Interviewer: The target is large ribosomal subunit protein eL30: MDINRELRSAIGTGNVQLGTSQCREAVAAGKAKLVLLARNCPAAAVEDIERGEVPVYHFDGTNADLGIACGKPFGISAVTILDGGNSEILGLCATL

The starting design is this nanobody: DVQLVESGGGLVQPGGSLRLSCAASGFGFSTTNAGWFRQAPGKEREFIGAIRRTDARTYYAVSEKGRFTISRDNSKNTLYLQMNSLRPEDTAVYYCAALAEYLWSRAAKFYAYWGQGTLVTVSS

In silico complex, binder last:
């Protein structure tokens, strides 16, 4: 799976929230299907998000790398997938 | 092939202690997040706690804080659950489980690998 391509597809065709504040809101509302966290996501945010039942994918890159993966000119610490649209991004949390 | 094999279950008196073990083959506990669940008769599978692959930091369900301790020994590729101050309501089948690479979750449905379970009975 090309995570950059699938993230950009989810953003374009699905419902994706960017940032830790929007992530916490979506998780609390029970709408988050998957969360991707940058390697340097602040520890307090990681702990809050991991306390819930939503699956968390630990992205192999910094917030700068995750921003690039999303096609954005700014760093992104958290990406929340509410609807994958035409992407295969939810395959990251599919069970065997 | 990935396998998880629990051992150490049995009959224990209230107030007693028990240490469960989970031996892994086909992968190492240093490479994936893993944890323990339990299922009492007629109940849904319940998260007990998990250990992070990278730094061995542990996370527990609030109800189990202070009585249960998760640890691992990478040289033996074994995950442990130390249970203290056991009560009859701790009677359950205890499962070791592991997540797919890079994944974290407290929800059983996202765990990719499961052991067969080991029965713990707390009774006088």
């Amino acid at each position: 799976m090309d995570i950059n391509r699938e993230l950009r597809s989810a953003i374009g065709t699905g419902n994706v929230q960017l940032g830790t504040s929007q992530c916490r809101e979506a998780v609390a509302a029970g709408k988050a299907k998957l969360v991707l966290l940058a390697r340097n996501c602040p520890a307090a945010a990681v702990e809050d998000i991991e306390r819930g039942e939503v699956p968390v994918y630990h992205f192999d890159g910094t917030n700068a790398d995750l921003g690039i993966a999303c096609g954005k000119p700014f760093g992104i610490s958290a990406v929340t997938i509410l609807d994958g649209g035409n992407s295969e991004i939810l395959g990251l949390c599919a069970t065997l | 092939d990935v396998q998880l094999v629990e051992s150490g279950g049995g009959l224990v008196q209230p107030g007693g202690s028990l240490r469960l073990s989970c031996a892994a083959s086909g992968f190492g506990f240093s490479t994936t997040n893993a944890g323990w669940f339990r299922q009492a008769p007629g109940k849904e599978r319940e998260f007990i706690g998990a250990i992070r692959r990278t730094d061995a930091r542990t996370y527990y369900a609030v109800s189990e804080k202070g009585r249960f301790t998760i640890s691992r020994d990478n040289s033996k590729n074994t995950l442990y659950l130390q249970m203290n101050s056991l009560r009859p309501e701790d009677t359950a089948v205890y499962y070791c489980a592991a997540l797919a690479e890079y994944l974290w979750s407290r929800a059983a449905k996202f765990y990719a690998y499961w052991g067969q379970g080991t029965l713990v009975t707390v009774s006088s």

Numbering sequentially along each chain, how does it sit?

Designer: Every structure and outcome here is computed rather than measured. CDR3 lies along a target strand, with binder Tyr102 and Trp104 pairing backbone to backbone with target His58 and Val56. Binder Leu103 and Phe110 cover a patch formed by target Pro55, Tyr57 and Cys93. From CDR2, Arg52 and Arg57 form salt bridges with target Glu50 and Glu47.

Interviewer: With that as the reference, what does p.Tyr102Arg do to the binder?

Designer: It is predicted to be beneficial and becomes the reference. Arginine keeps the backbone pairing and the contact with target Tyr57. It adds another hydrogen bond to the target's His58 backbone and a salt bridge with target Asp60, which uncharged tyrosine cannot form.

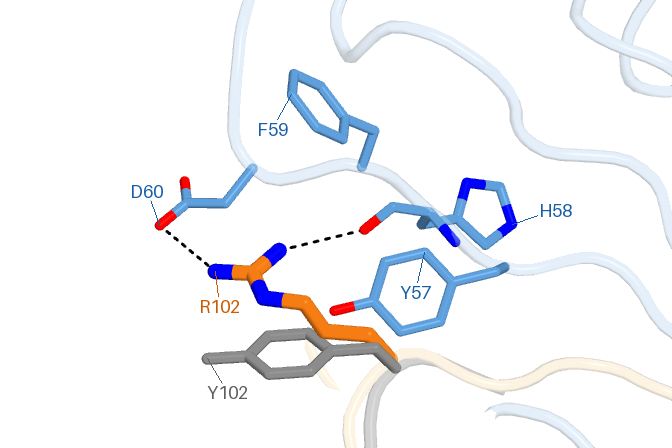
The edit p.Tyr102Arg, with the old side chain gray, the new one orange and target Tyr57, His58 and Asp60 blue. Here and below, any dashes link polar atoms that lie close in one sampled model; some don't hold up in repeat predictions, and the text doesn't count them.

Interviewer: What about p.Arg102Ser with p.Trp104Tyr?

Designer: That design ranks far lower. Serine loses the bridge to target Asp60, while tyrosine lacks tryptophan's hydrogen bond to the target's Glu50 backbone and its fit against Val56. Binder Arg52 also loses its salt bridge. Neither edit can be blamed alone.

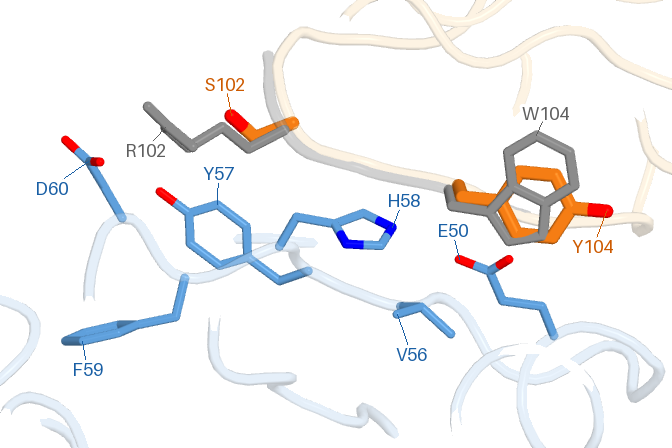
The edits p.Arg102Ser and p.Trp104Tyr, with target Glu50, Val56 and Asp60.

Interviewer: And p.Ala100Pro with p.Trp104Phe, both in CDR3?

Designer: The pair is predicted to be neutral, so the reference stays. Neither residue at binder position 100 steadily contacts the target. Phenylalanine gives up the hydrogen bond to target Glu50, but still leans on that residue and keeps the backbone pairing with Val56.

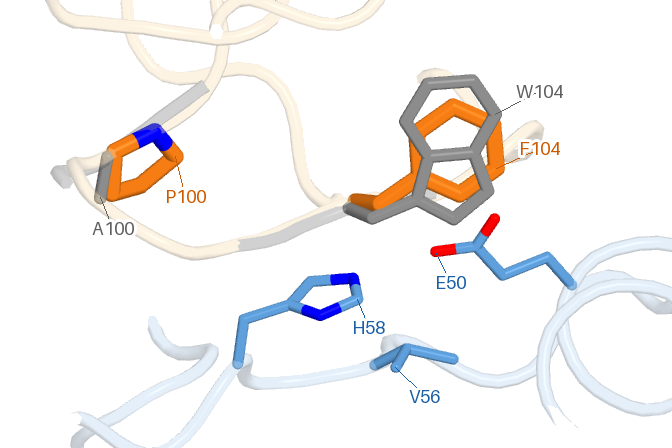
The edits p.Ala100Pro and p.Trp104Phe, with target Glu50, Val56 and His58.

Interviewer: Further along CDR3, how do p.Lys109Val and p.Ala112Tyr fare?

Designer: The calculation disfavors them. The old residues only graze target Thr95, whereas valine rests against it and tyrosine against target Leu96. The design gains contact yet ranks lower, so the contacts don't explain this result.

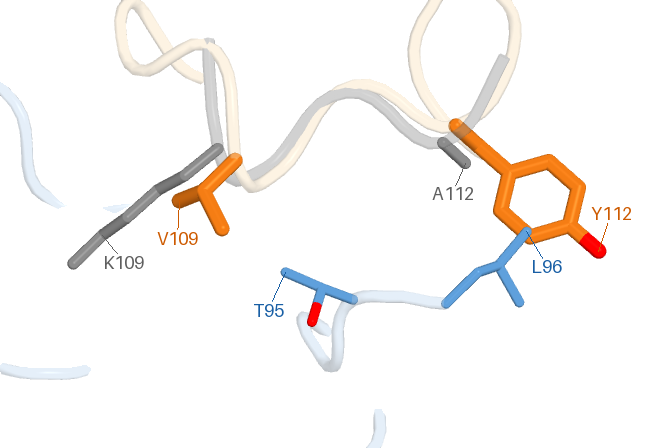
The edits p.Lys109Val and p.Ala112Tyr, with target Thr95 and Leu96.

Interviewer: What happens with p.Arg52Lys and p.Phe110Pro?

Designer: This design is expected to be a weaker binder. Lysine preserves the salt bridge with target Glu50, but proline reaches only target Pro55, where phenylalanine also covered Cys93. Lost nonpolar cover or proline's constrained backbone may be responsible, though the edits aren't separated.

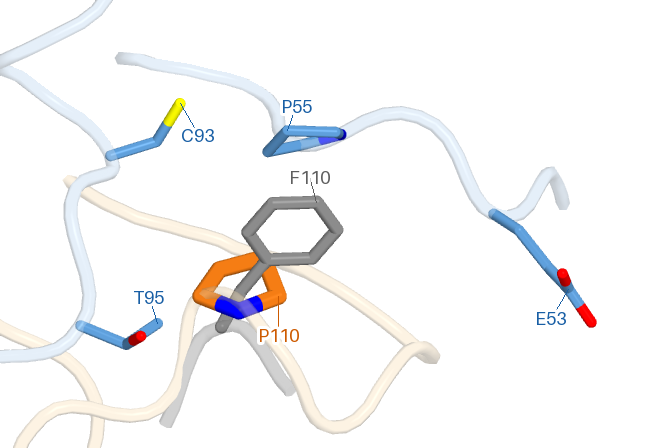
The edit p.Phe110Pro, with target Pro55 and Cys93.

Interviewer: How about p.Arg102Gly with p.Trp104Phe?

Designer: Together they are predicted to destabilize the complex. Both backbone pairings survive, but glycine has no side chain to meet target Tyr57 or Asp60. Since phenylalanine appeared in a neutral design earlier, glycine is the likelier cause.

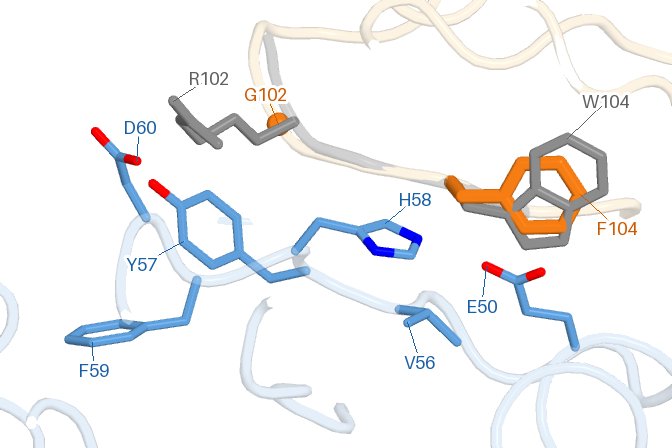
The edits p.Arg102Gly and p.Trp104Phe, with target Glu50, Val56, Tyr57 and Asp60.

Interviewer: And p.Arg102Gly with p.Arg106Ile, also in CDR3?

Designer: That ranks about level with the reference and isn't kept. Glycine sheds the same contacts. Binder Arg106 lay against target Arg51 and hydrogen-bonded to its backbone, while isoleucine settles against target Gly52 and Glu53. Removing a positive charge beside another may offset glycine's losses.

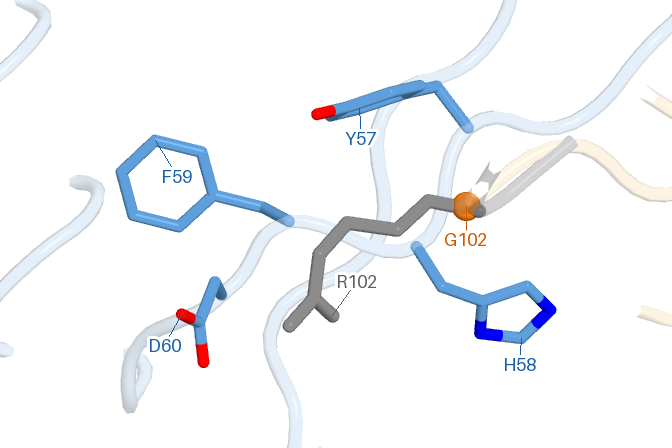
The edit p.Arg102Gly, with target Tyr57, His58 and Asp60.

Interviewer: What does p.Trp104Phe do alone?

Designer: It is predicted to be neutral, and tryptophan stays. The hydrogen bond to target Glu50 and the packing against Val56 go, while binder Ser105 gains a bond to the target's Glu53 backbone. An aromatic ring against Glu50, with the backbone pairing intact, seems sufficient.

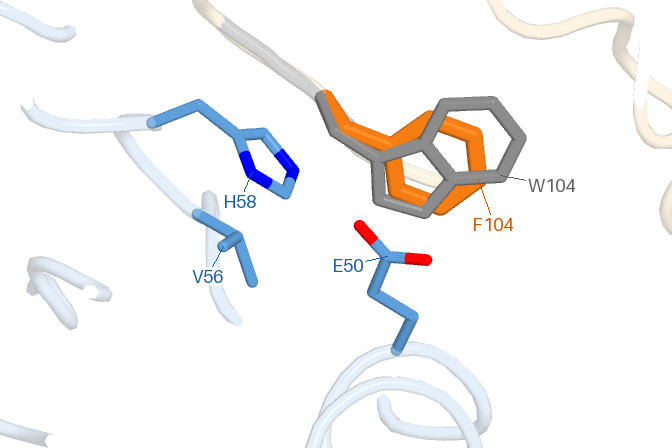
The edit p.Trp104Phe, with target Glu50, Val56 and His58.

Interviewer: What of p.Leu99Ala, near the start of CDR3?

Designer: It is predicted to be strongly deleterious. Neither side chain has a steady target contact, yet binder Leu103 loses touch with target Tyr57. Leucine's bulk may support the loop's shape from within, which a lone methyl group would struggle to do.

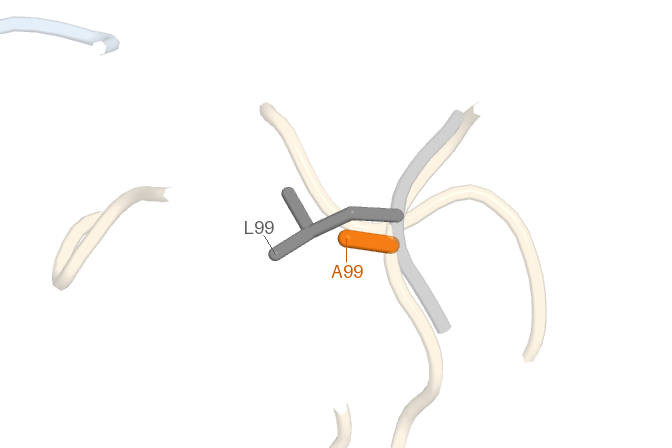
The edit p.Leu99Ala, with no target residue close enough to draw.

Interviewer: And p.Arg102Gly by itself?

Designer: It ranks lower. Only the backbone pairing with target His58 remains at that position, suggesting that arginine's side chain matters. Because adding p.Arg106Ile brought this same edit level with the reference, isoleucine appears helpful in that setting.

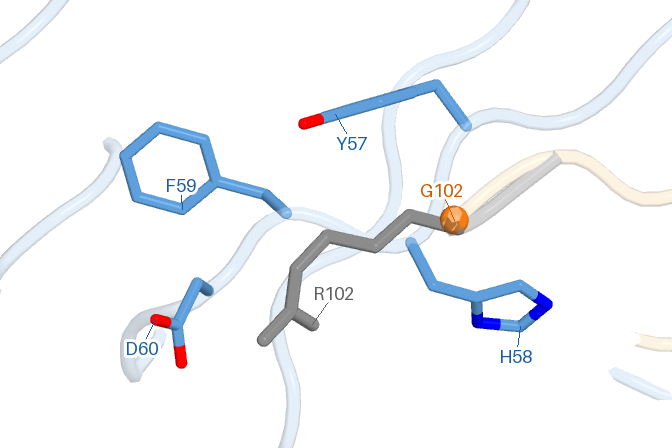
The edit p.Arg102Gly, with target Tyr57 through Asp60.

Interviewer: How do p.Ser105Trp and p.Phe110Tyr compare?

Designer: They are heavily disfavored by the calculation. Both original residues touch target Pro55, but this design cannot be placed reliably, so its contacts are unknown. Crowding from two enlarged side chains is only a guess.

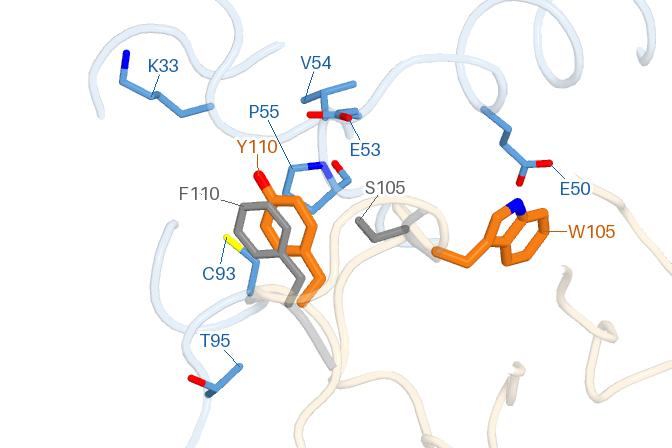
The edits p.Ser105Trp and p.Phe110Tyr, laid onto the earlier design's pose, with target Glu53, Pro55 and Cys93.

Interviewer: What about p.Thr32Val in CDR1, with p.Ala112Lys?

Designer: This design ranks higher and becomes the reference. Binder position 32 has no steady target contact before or after, and lysine, like alanine, only brushes target Thr95. The contacts reveal neither why the pair helps nor which edit matters.

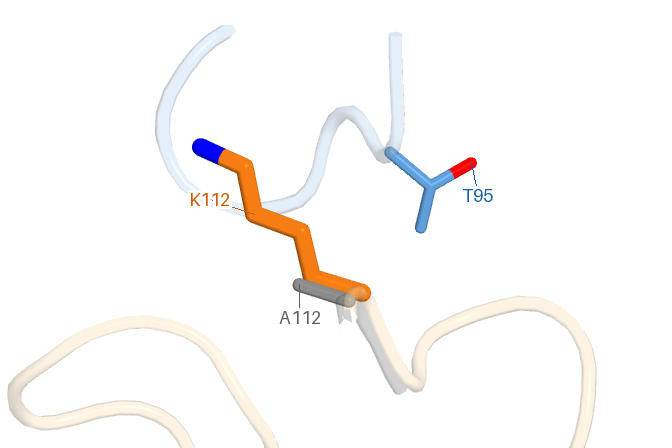
The edit p.Ala112Lys, with target Thr95.

Interviewer: On this reference, what does p.Trp104Phe do?

Designer: The calculation is indifferent, so tryptophan is retained. The hydrogen bond to target Glu50 disappears, as does binder Arg106's bond to target Arg51. The ring contact and backbone pairing persist, again apparently enough.

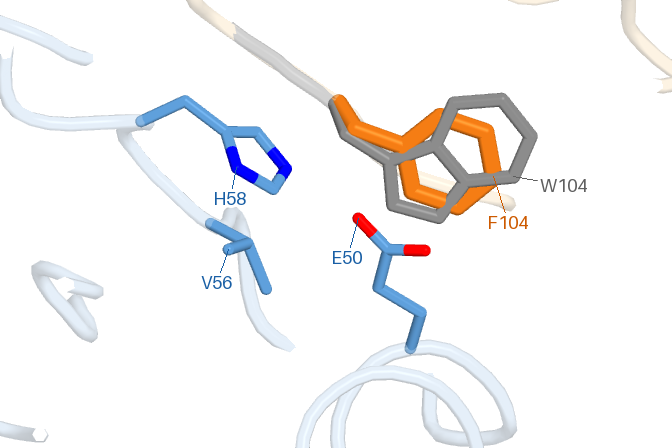
The edit p.Trp104Phe, with target Glu50, Val56 and His58.

Interviewer: And p.Arg52Tyr with p.Arg106Ile?

Designer: They are predicted to stabilize the complex, and both carry forward. Tyrosine replaces the salt bridge to target Glu50 with a hydrogen bond and lies against Glu50 and His58. Isoleucine again meets target Gly52 and Glu53, while binder Tyr59 takes up contact with target Arg51. Closer packing and less like-charge repulsion may both contribute, but tyrosine's own effect isn't isolated.

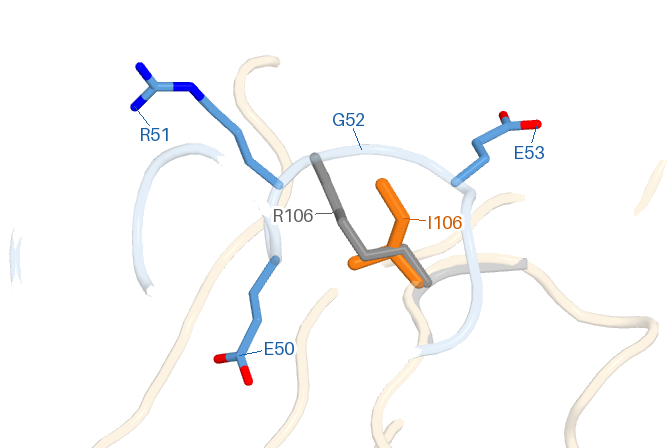
The edit p.Arg106Ile, with target Arg51, Gly52 and Glu53.

Interviewer: What follows from p.Arg102Asn with p.Tyr111Gln in CDR3?

Designer: The design is expected to be a much weaker binder. No trustworthy placement emerges, so any reason is tentative. Asparagine cannot reproduce the salt bridge with target Asp60, and binder Tyr111, though it hardly reaches target Thr95, might support the loop.

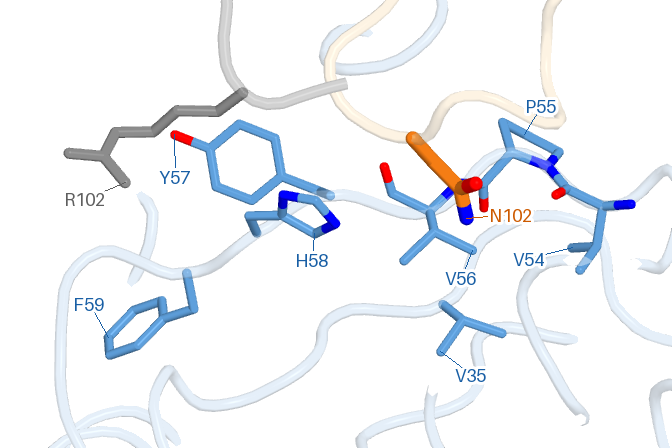
The edit p.Arg102Asn, laid onto the earlier design's pose, with target Val56, Tyr57 and His58.

Interviewer: How about p.Arg102Trp with p.Leu103Ile?

Designer: That pair is predicted to be deleterious. Isoleucine keeps leucine's contacts and adds target Leu92. Tryptophan still meets target Tyr57 but loses the Asp60 bridge and the extra hydrogen bond to His58, which seems the likelier cost.

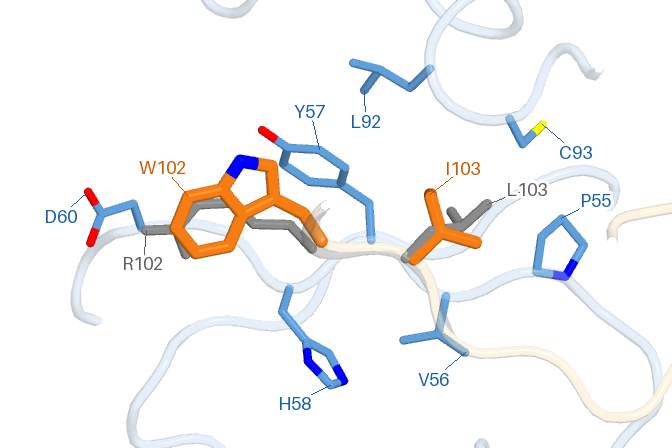
The edits p.Arg102Trp and p.Leu103Ile, with target Tyr57, Asp60, Leu92 and Cys93.

Interviewer: Which design is best overall?

Designer: The one carrying p.Thr32Val, p.Arg52Tyr, p.Tyr102Arg, p.Arg106Ile and p.Ala112Lys. It ranks far higher than the start, with a confidently predicted interface. Its sequence is: DVQLVESGGGLVQPGGSLRLSCAASGFGFSTVNAGWFRQAPGKEREFIGAIYRTDARTYYAVSEKGRFTISRDNSKNTLYLQMNSLRPEDTAVYYCAALAERLWSIAAKFYKYWGQGTLVTVSS

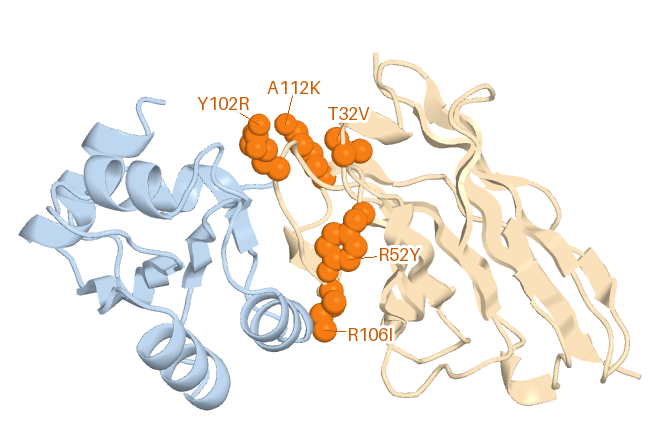
The whole final complex, with the target pale blue, the binder pale orange and side chains that differ from the start as orange spheres.

Interviewer: So what does this target want from a binder?

Designer: The predictions favor a CDR3 whose positions 102 and 104 pair with the target's backbone at His58 and Val56. At binder position 102 they prefer arginine, long and positive enough to engage target Asp60. At 104, tryptophan or phenylalanine serves. Nonpolar side chains at 103 and 110 cover the patch around target Cys93. Tyrosine at binder position 52 with isoleucine at 106 suits the target's Glu50 to Glu53 stretch, and binder Val32 with Lys112 is favored for unexplained reasons.

The predictions argue against giving up binder Arg102 or shrinking Leu99, even though that leucine has no steady target contact. On the evidence of paired edits only, they also discourage replacing Phe110, putting tryptophan at 105, and combining Val109 with Tyr112.